The target is a SUKH-3 domain-containing protein from Streptomyces, and the sequence used may represent a single domain of it. The binding site combines an acidic helical surface with a neighboring patch of loop and strand that carries two tryptophans. The binder is a helical minibinder of 67 residues.

Target sequence: MTVTTRPRGEVERWLVRNGWEPGRDVSERVAEFIECAEDWAKREGFPAPVFDAARDFLRSYGLLELKAEKHPGRSLEINPAGGHESDYESIAELTEELGVRLFRVGFDMPEWGRILMDEAGRFYYLHWSGSYVLGNDVYEALGNWLVNNLEELD

Starting binder sequence: GGPSSATLPAAEQRKNRKRVRNLLKFLRQLRKISVEEYRRQLARIWPEIRKDPDLWAVKEEVKREFS

Predicted complex (target, then binder):
Amino acid sequence: MTVTTRPRGEVERWLVRNGWEPGRDVSERVAEFIECAEDWAKREGFPAPVFDAARDFLRSYGLLELKAEKHPGRSLEINPAGGHESDYESIAELTEELGVRLFRVGFDMPEWGRILMDEAGRFYYLHWSGSYVLGNDVYEALGNWLVNNLEELD
Amino acid sequence: GGPSSATLPAAEQRKNRKRVRNLLKFLRQLRKISVEEYRRQLARIWPEIRKDPDLWAVKEEVKREFS
């Protein structure tokens, strides 16, 4: 039985088409966006310091715009400072519900869903309609995002 | 919201209230950033709002804010 998500090689080729490459390192460029996100979260009263898993993810994938090839106009931006600045209260609520630290690493359009990571490298999708598991690693999460394979929490 | 919401299990009723709250919060925050994006998103979501009695409160709030 093949998996219900995209094969990892397919996801990787899609990443490469969107500007990713093995060994990609944008840590210097993304650092100011991480700082911006941390400053906004603190200012909003919901501090969310970055942690190693999120920093490592952003080092390789940060600042990419990943376009869904089967759905024109649908894209995912990997940017901790992008999206809606007032998200931090909603992220803090989910942190309490899950009992894990969360960090926002991106958002998608046109849905304005939020892509979140925990310290174990798991990914979540936060949307007005609910909170969802996206995947247990980068490739599973991106593959599930591509096909809208979301498992609602609760 | 709307007719018959009281017949759902309590957990489902709580989920629906949370969904209404989160949608209103999302729309209000979008409007602060960009009236154009707010209108675009509202137009995208409106058919779902109209069909779902649990989202009735959103419909009334949008009508009030447009006036």

On the target, the helical part of the site includes S86, E89, S90, E93 and E97, and the adjoining patch includes H84, M109 to W112, W128, S129 and E152 to D154. All structures and binding effects described here are computed, and none is measured. Mutations are always in the binder, and each variant is made from the running best and compared with it, beginning with the starting design.

E37->Q is predicted to impair binding. In helix 2 of the binder, E37 lies against target W112 and forms a hydrogen bond with it, whereas glutamine only grazes target M109 and W112. Binder Q29 also loses its packing against target S86. The two side chains are similar in size, so the loss may reflect a carboxylate being the better acceptor for the indole NH.

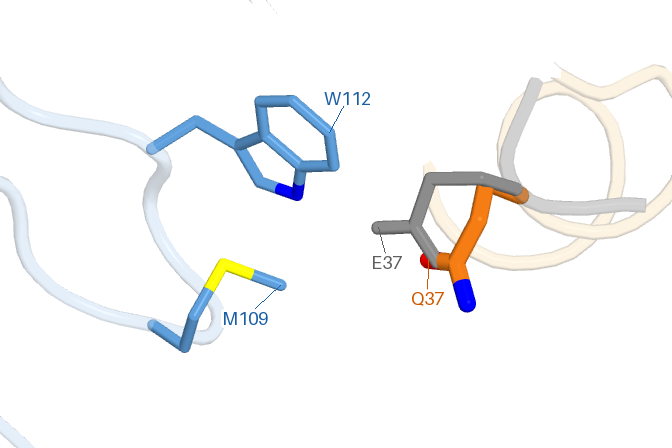
E37->Q beside target M109 and W112, with the old side chain in gray, the new one in orange and the target's residues in blue. Each close-up shows one of several predicted models, with close polar atoms joined by dashes; the description keeps to bonds found in a majority of the models.

For K15->Y/K25->Q/Q41->E, predicted binding is greatly reduced. The variant cannot be placed reliably on the target, so only the former contacts are informative. In binder helix 1, K15 brushes target E152, and K25 forms a salt bridge with target E89 and a hydrogen bond with S90. In helix 2, Q41 rests against target W112 and hydrogen-bonds to the P110 backbone. Removing two positive charges and adding a negative one plausibly suits this acidic site poorly, although the individual effects cannot be separated.

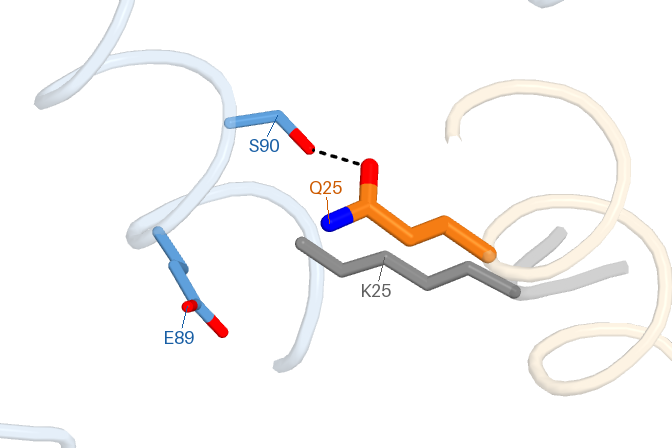
K25->Q with target E89 and S90.

E37->A is computed to be unfavorable. Alanine has neither the reach nor the polar group of glutamate, and position 37 no longer keeps any regular contact with the target. Losing both the hydrogen bond and the packing against target W112 is the likely cause.

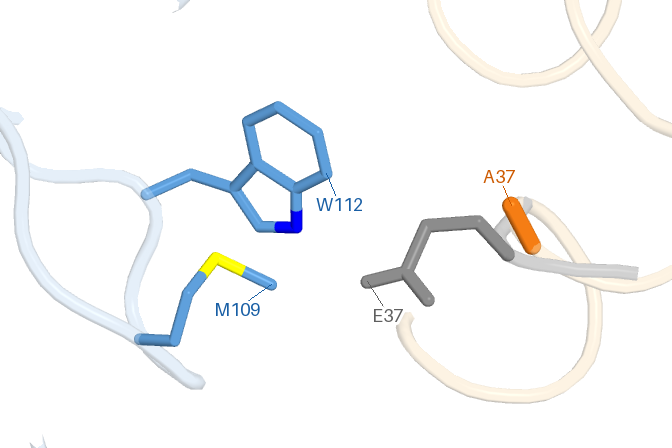
E37->A near target M109 and W112.

N22->D/L23->N/K25->L produces a large predicted loss, and the binding mode becomes uncertain. In the running best, binder N22 and L23 both sit against target W128, while K25 engages target E89 and S90. The mutations put a charge and a polar amide beside an aromatic ring, and a hydrocarbon side chain opposite a carboxylate. Any of these mismatches could contribute.

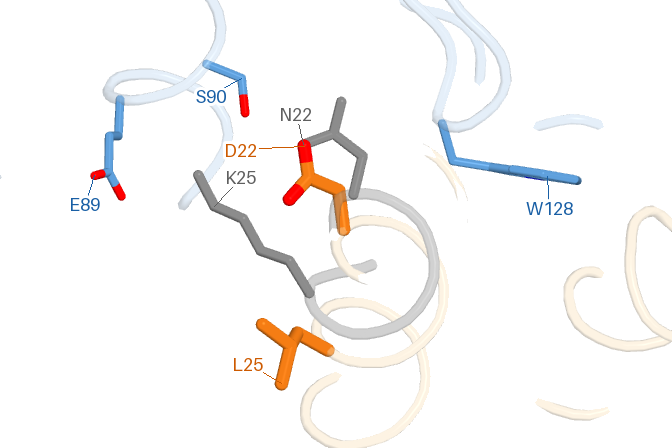
K25->L and N22->D with target E89, S90 and W128, the variant being overlaid on the earlier design's pose.

E37->S is predicted to diminish binding. Serine can form hydrogen bonds but is apparently too short to reach target W112, and it makes no lasting contact of its own. Binder Q41 also stops packing against that tryptophan. In this background, neither an amide nor a small side chain stands in for glutamate.

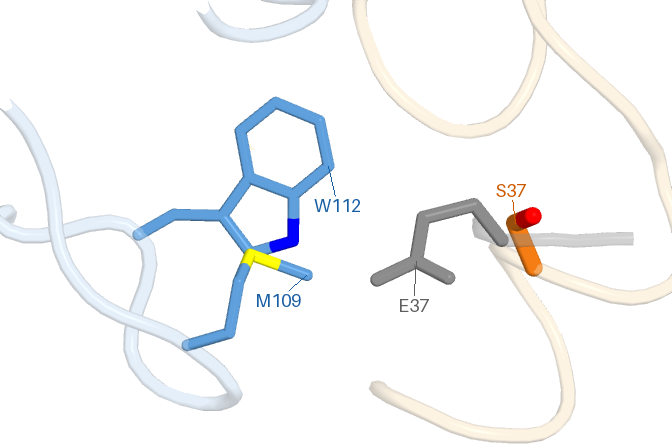
E37->S near target M109 and W112.

With R19->Y, predicted binding is sharply reduced. Tyrosine at this helix 1 position lies against target W128 and S129, just as arginine does, so the contacts do not explain the result. One possibility is that the positive charge of arginine matters near the acidic target residues E152 and D154.

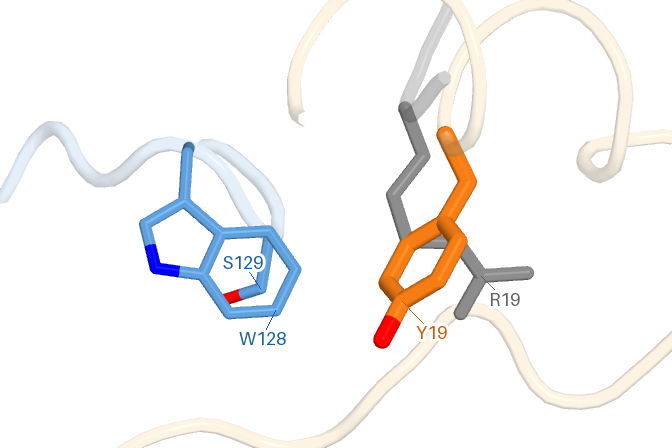
R19->Y with target W128 and S129.

L30->M is predicted to improve binding. In binder helix 1, leucine touches target H84 and W112, while methionine touches only W112. Binder I33 gains contact with W112 as well. Elsewhere, binder Q29 and Q41 lose their packing against target S86 and W112, respectively, and R44 loses its hydrogen bond to the target P110 backbone. The contacts alone give no clear reason for the gain, though a flexible, unbranched side chain may fit the indole better. This variant becomes the running best.

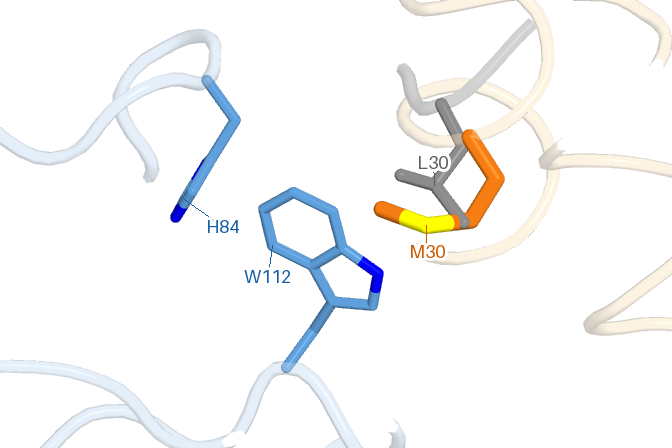
L30->M with target H84 and W112.

V35->P leaves predicted binding essentially unchanged. Neither residue engages the target from this position at the start of binder helix 2. Proline is often accepted in the first turn of a helix, which may explain the tolerance. The mutation is not carried forward.

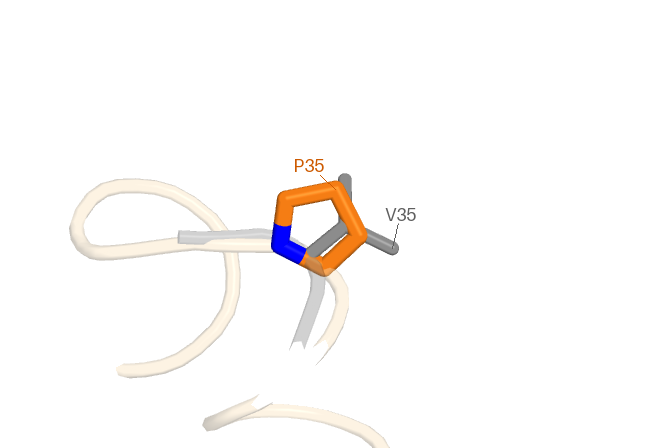
V35->P, with no target residue close enough to be drawn.

I33->D gives a predicted gain. At the end of binder helix 1, isoleucine makes nonpolar contact with target H84 and W112, and aspartate replaces this with a hydrogen bond to H84. Binder R44 also settles against target E111. A short hydrogen-bond acceptor appears to suit the histidine at this edge of the site better than a hydrophobic group does. D33 joins M30 in the running best.

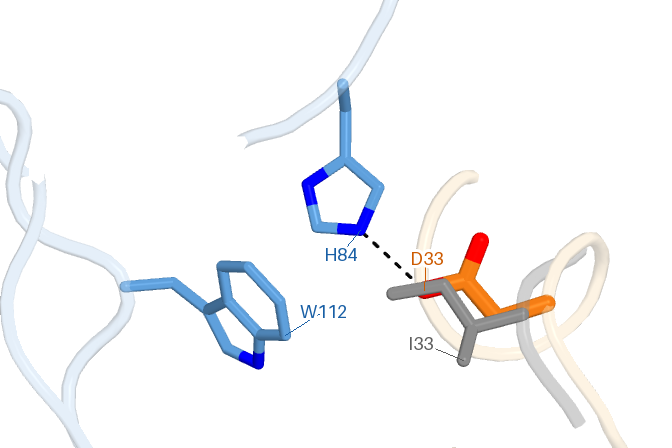
I33->D with target H84 and W112.

With Q13->E, predicted binding is about the same. Position 13, early in binder helix 1, stays clear of the target with either residue, so the added negative charge is probably too remote to matter. The running best keeps glutamine.

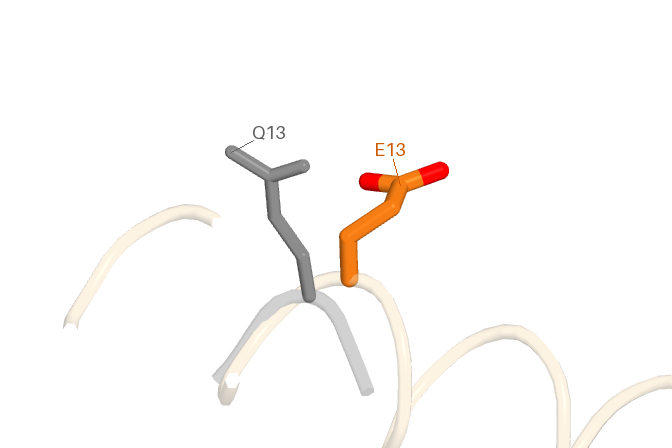
Q13->E, with no target residue within drawing range.

E48->Q is computed to be neutral. Both side chains lie against target W128 from binder helix 2, and binder R19 picks up contact with the same tryptophan in the variant. The packing at position 48 seems not to depend on charge, and the mutation is not retained.

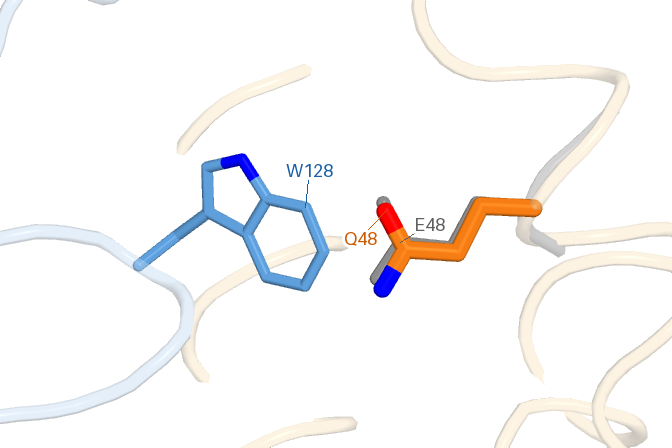
E48->Q with target W128.

D33->P is predicted to impair binding severely, and no dependable bound arrangement emerges. Proline cannot supply the aspartate's hydrogen bond to target H84. Isoleucine also lacks that bond yet supports a modelled complex, so backbone disruption is a likely additional cause: proline has no amide hydrogen and may distort the end of binder helix 1.

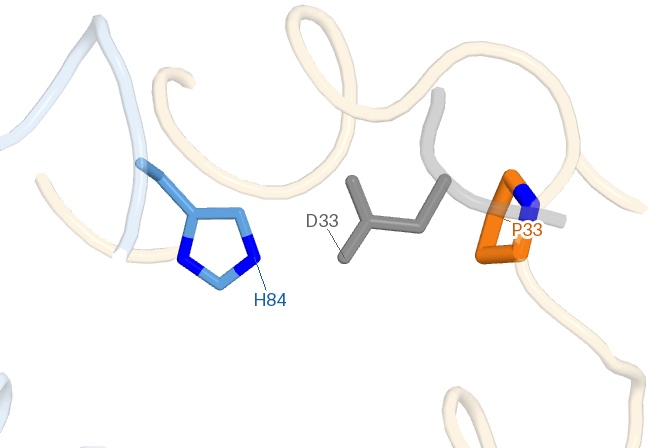
D33->P with target H84, the variant being superimposed on the earlier design's pose.

Q13->E/N16->Q/K59->Y is predicted to boost binding. None of these positions, 13 and 16 in binder helix 1 and 59 in helix 3, is in sustained contact with the target before or after mutation. Binder R19 gains a hydrogen bond to the target S129 backbone, while K15 loses a salt bridge with target E152. The effect is presumably indirect, perhaps a small adjustment of helix 1. Q13->E alone is neutral, which points to the other mutations or to the combination without identifying a cause. All three enter the running best.

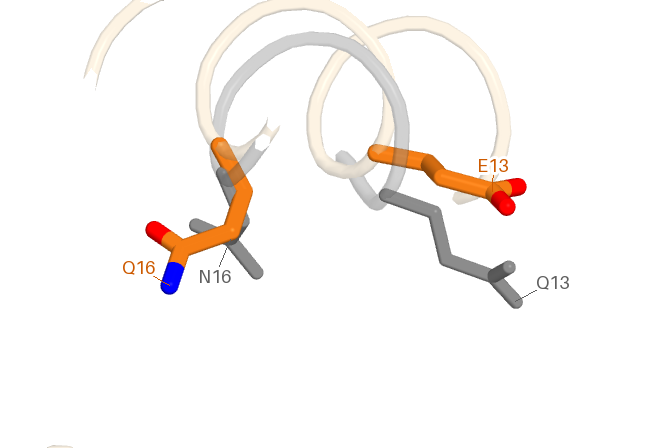
Q13->E and N16->Q, with no target residue near enough to be shown.

When E37->Q is made in this background, predicted binding is roughly unchanged. The hydrogen bond to target W112 is again lost, and glutamine only skims the ring. The same mutation is unfavorable in the starting design, so the value of this bond appears to depend on context, possibly because M30 and D33 now help secure that end of the interface. E37 stays in the running best.

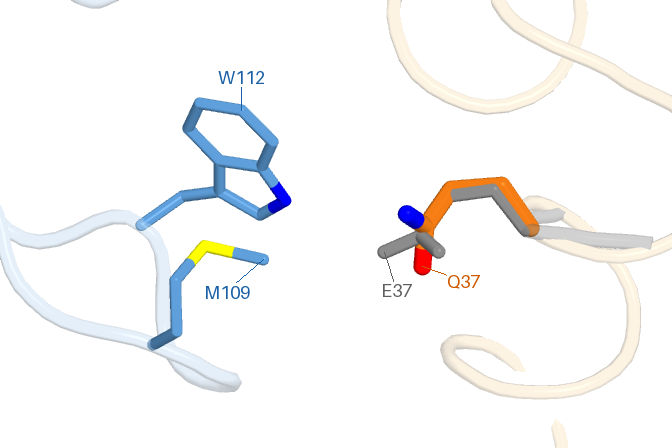
E37->Q in the updated binder, with target M109 and W112.

R14->H/R19->N/Q41->V is computed to be strongly unfavorable, leaving the binder's position on the target unresolved. Binder R14 has no regular target partner, but R19 lies along target W128 and S129 and hydrogen-bonds to the S129 backbone, and Q41 hydrogen-bonds to the target P110 backbone. Asparagine is much shorter than arginine, and the valine side chain cannot donate a hydrogen bond. The result agrees with the sensitivity of position 19 to tyrosine, but it cannot be assigned to one mutation.

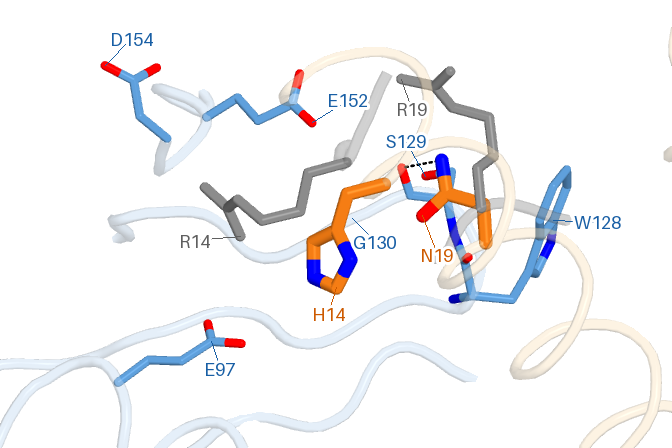
R19->N and R14->H with target E97, W128, S129, G130, E152 and D154.

K15->Y/K25->R/R44->W results in a large predicted loss. Binder Y15 trades the lysine's contact with target D154 for hydrogen bonds to E152 and the S129 backbone. Binder R25 keeps the links to target E89 and S90 and adds a salt bridge with E93 and packing against S86 and E89. Binder W44 touches and hydrogen-bonds to target E111, but lacks the arginine's salt bridge with it and contact with P110. Binder Q29 and M30 gain contacts with target S86 and H84, respectively, while R19 loses its bond to the target S129 backbone. The added contacts evidently do not compensate, perhaps because two positive charges are removed from an acidic interface.

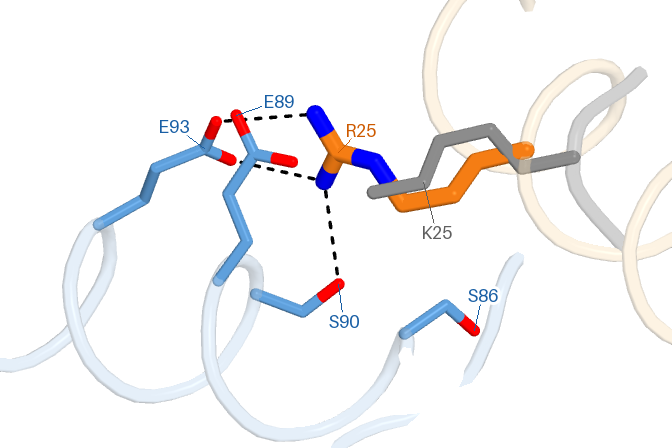
K25->R with target S86, E89, S90 and E93.

F26->L/R44->W/I45->G is predicted to diminish binding greatly. Binder F26 spans target W112 and W128, whereas leucine reaches only W128. Binder W44 makes only marginal contact with target P110 and E111, and G45 gives up most of the isoleucine's contact with W128. Binder Q29 gains a hydrogen bond to target H84, but R19 and K25 lose theirs to target S129 and S90. Thinner packing around the tryptophans, the missing salt bridge at position 44 and a helix-weakening glycine are all plausible contributors.

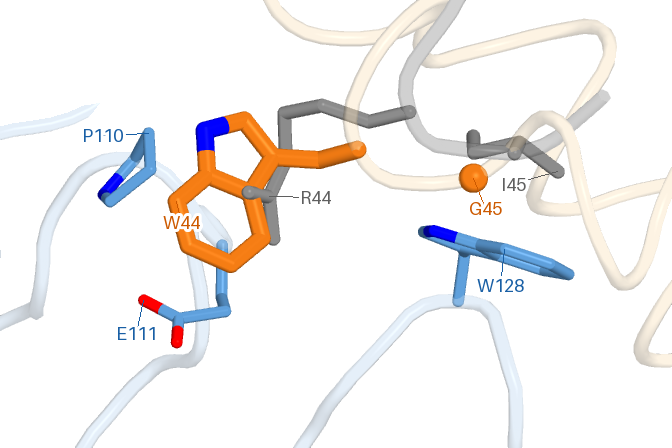
R44->W and I45->G with target P110, E111 and W128.

The best design overall carries Q13->E/N16->Q/L30->M/I33->D/K59->Y. Its predicted binding is much improved over the starting design, and its interface is modelled with confidence.

Final binder sequence: GGPSSATLPAAEERKQRKRVRNLLKFLRQMRKDSVEEYRRQLARIWPEIRKDPDLWAVYEEVKREFS

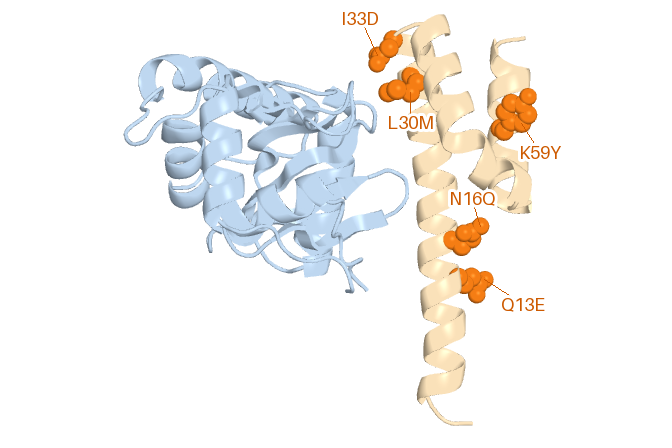
The final complex, with the target in pale blue, the binder in pale orange and the side chains that differ from the start as orange spheres.

The predictions favor a binder that covers the target's two tryptophans and surrounds them with matched polar groups. Binder F26 bridges target W112 and W128, methionine is preferred to leucine at position 30 beside W112, and binder N22, L23, I45, E48 and L55 enclose W128. At the edge, aspartate at binder position 33 is favored for hydrogen bonding to target H84. Glutamate at 37 is the safest partner for target W112, although glutamine is tolerated in the improved background. Binder Q29 and Q41 provide hydrogen bonds to target S86 and the P110 backbone.

The acidic rim appears to call for long, positive side chains: binder K18, R21, K25 and R44 pair with target E97, E93, E89 and E111, respectively. Arginine at binder position 19, against target W128 and S129, has direct support from a single mutation, whereas the evidence for positions 15, 22, 23, 25, 26, 41, 44 and 45 comes only from combined changes. The predictions argue against tyrosine at 19, proline at 33 and short side chains at 37, and more tentatively against removing positive charge from the rim or hydrophobic bulk from around the tryptophans.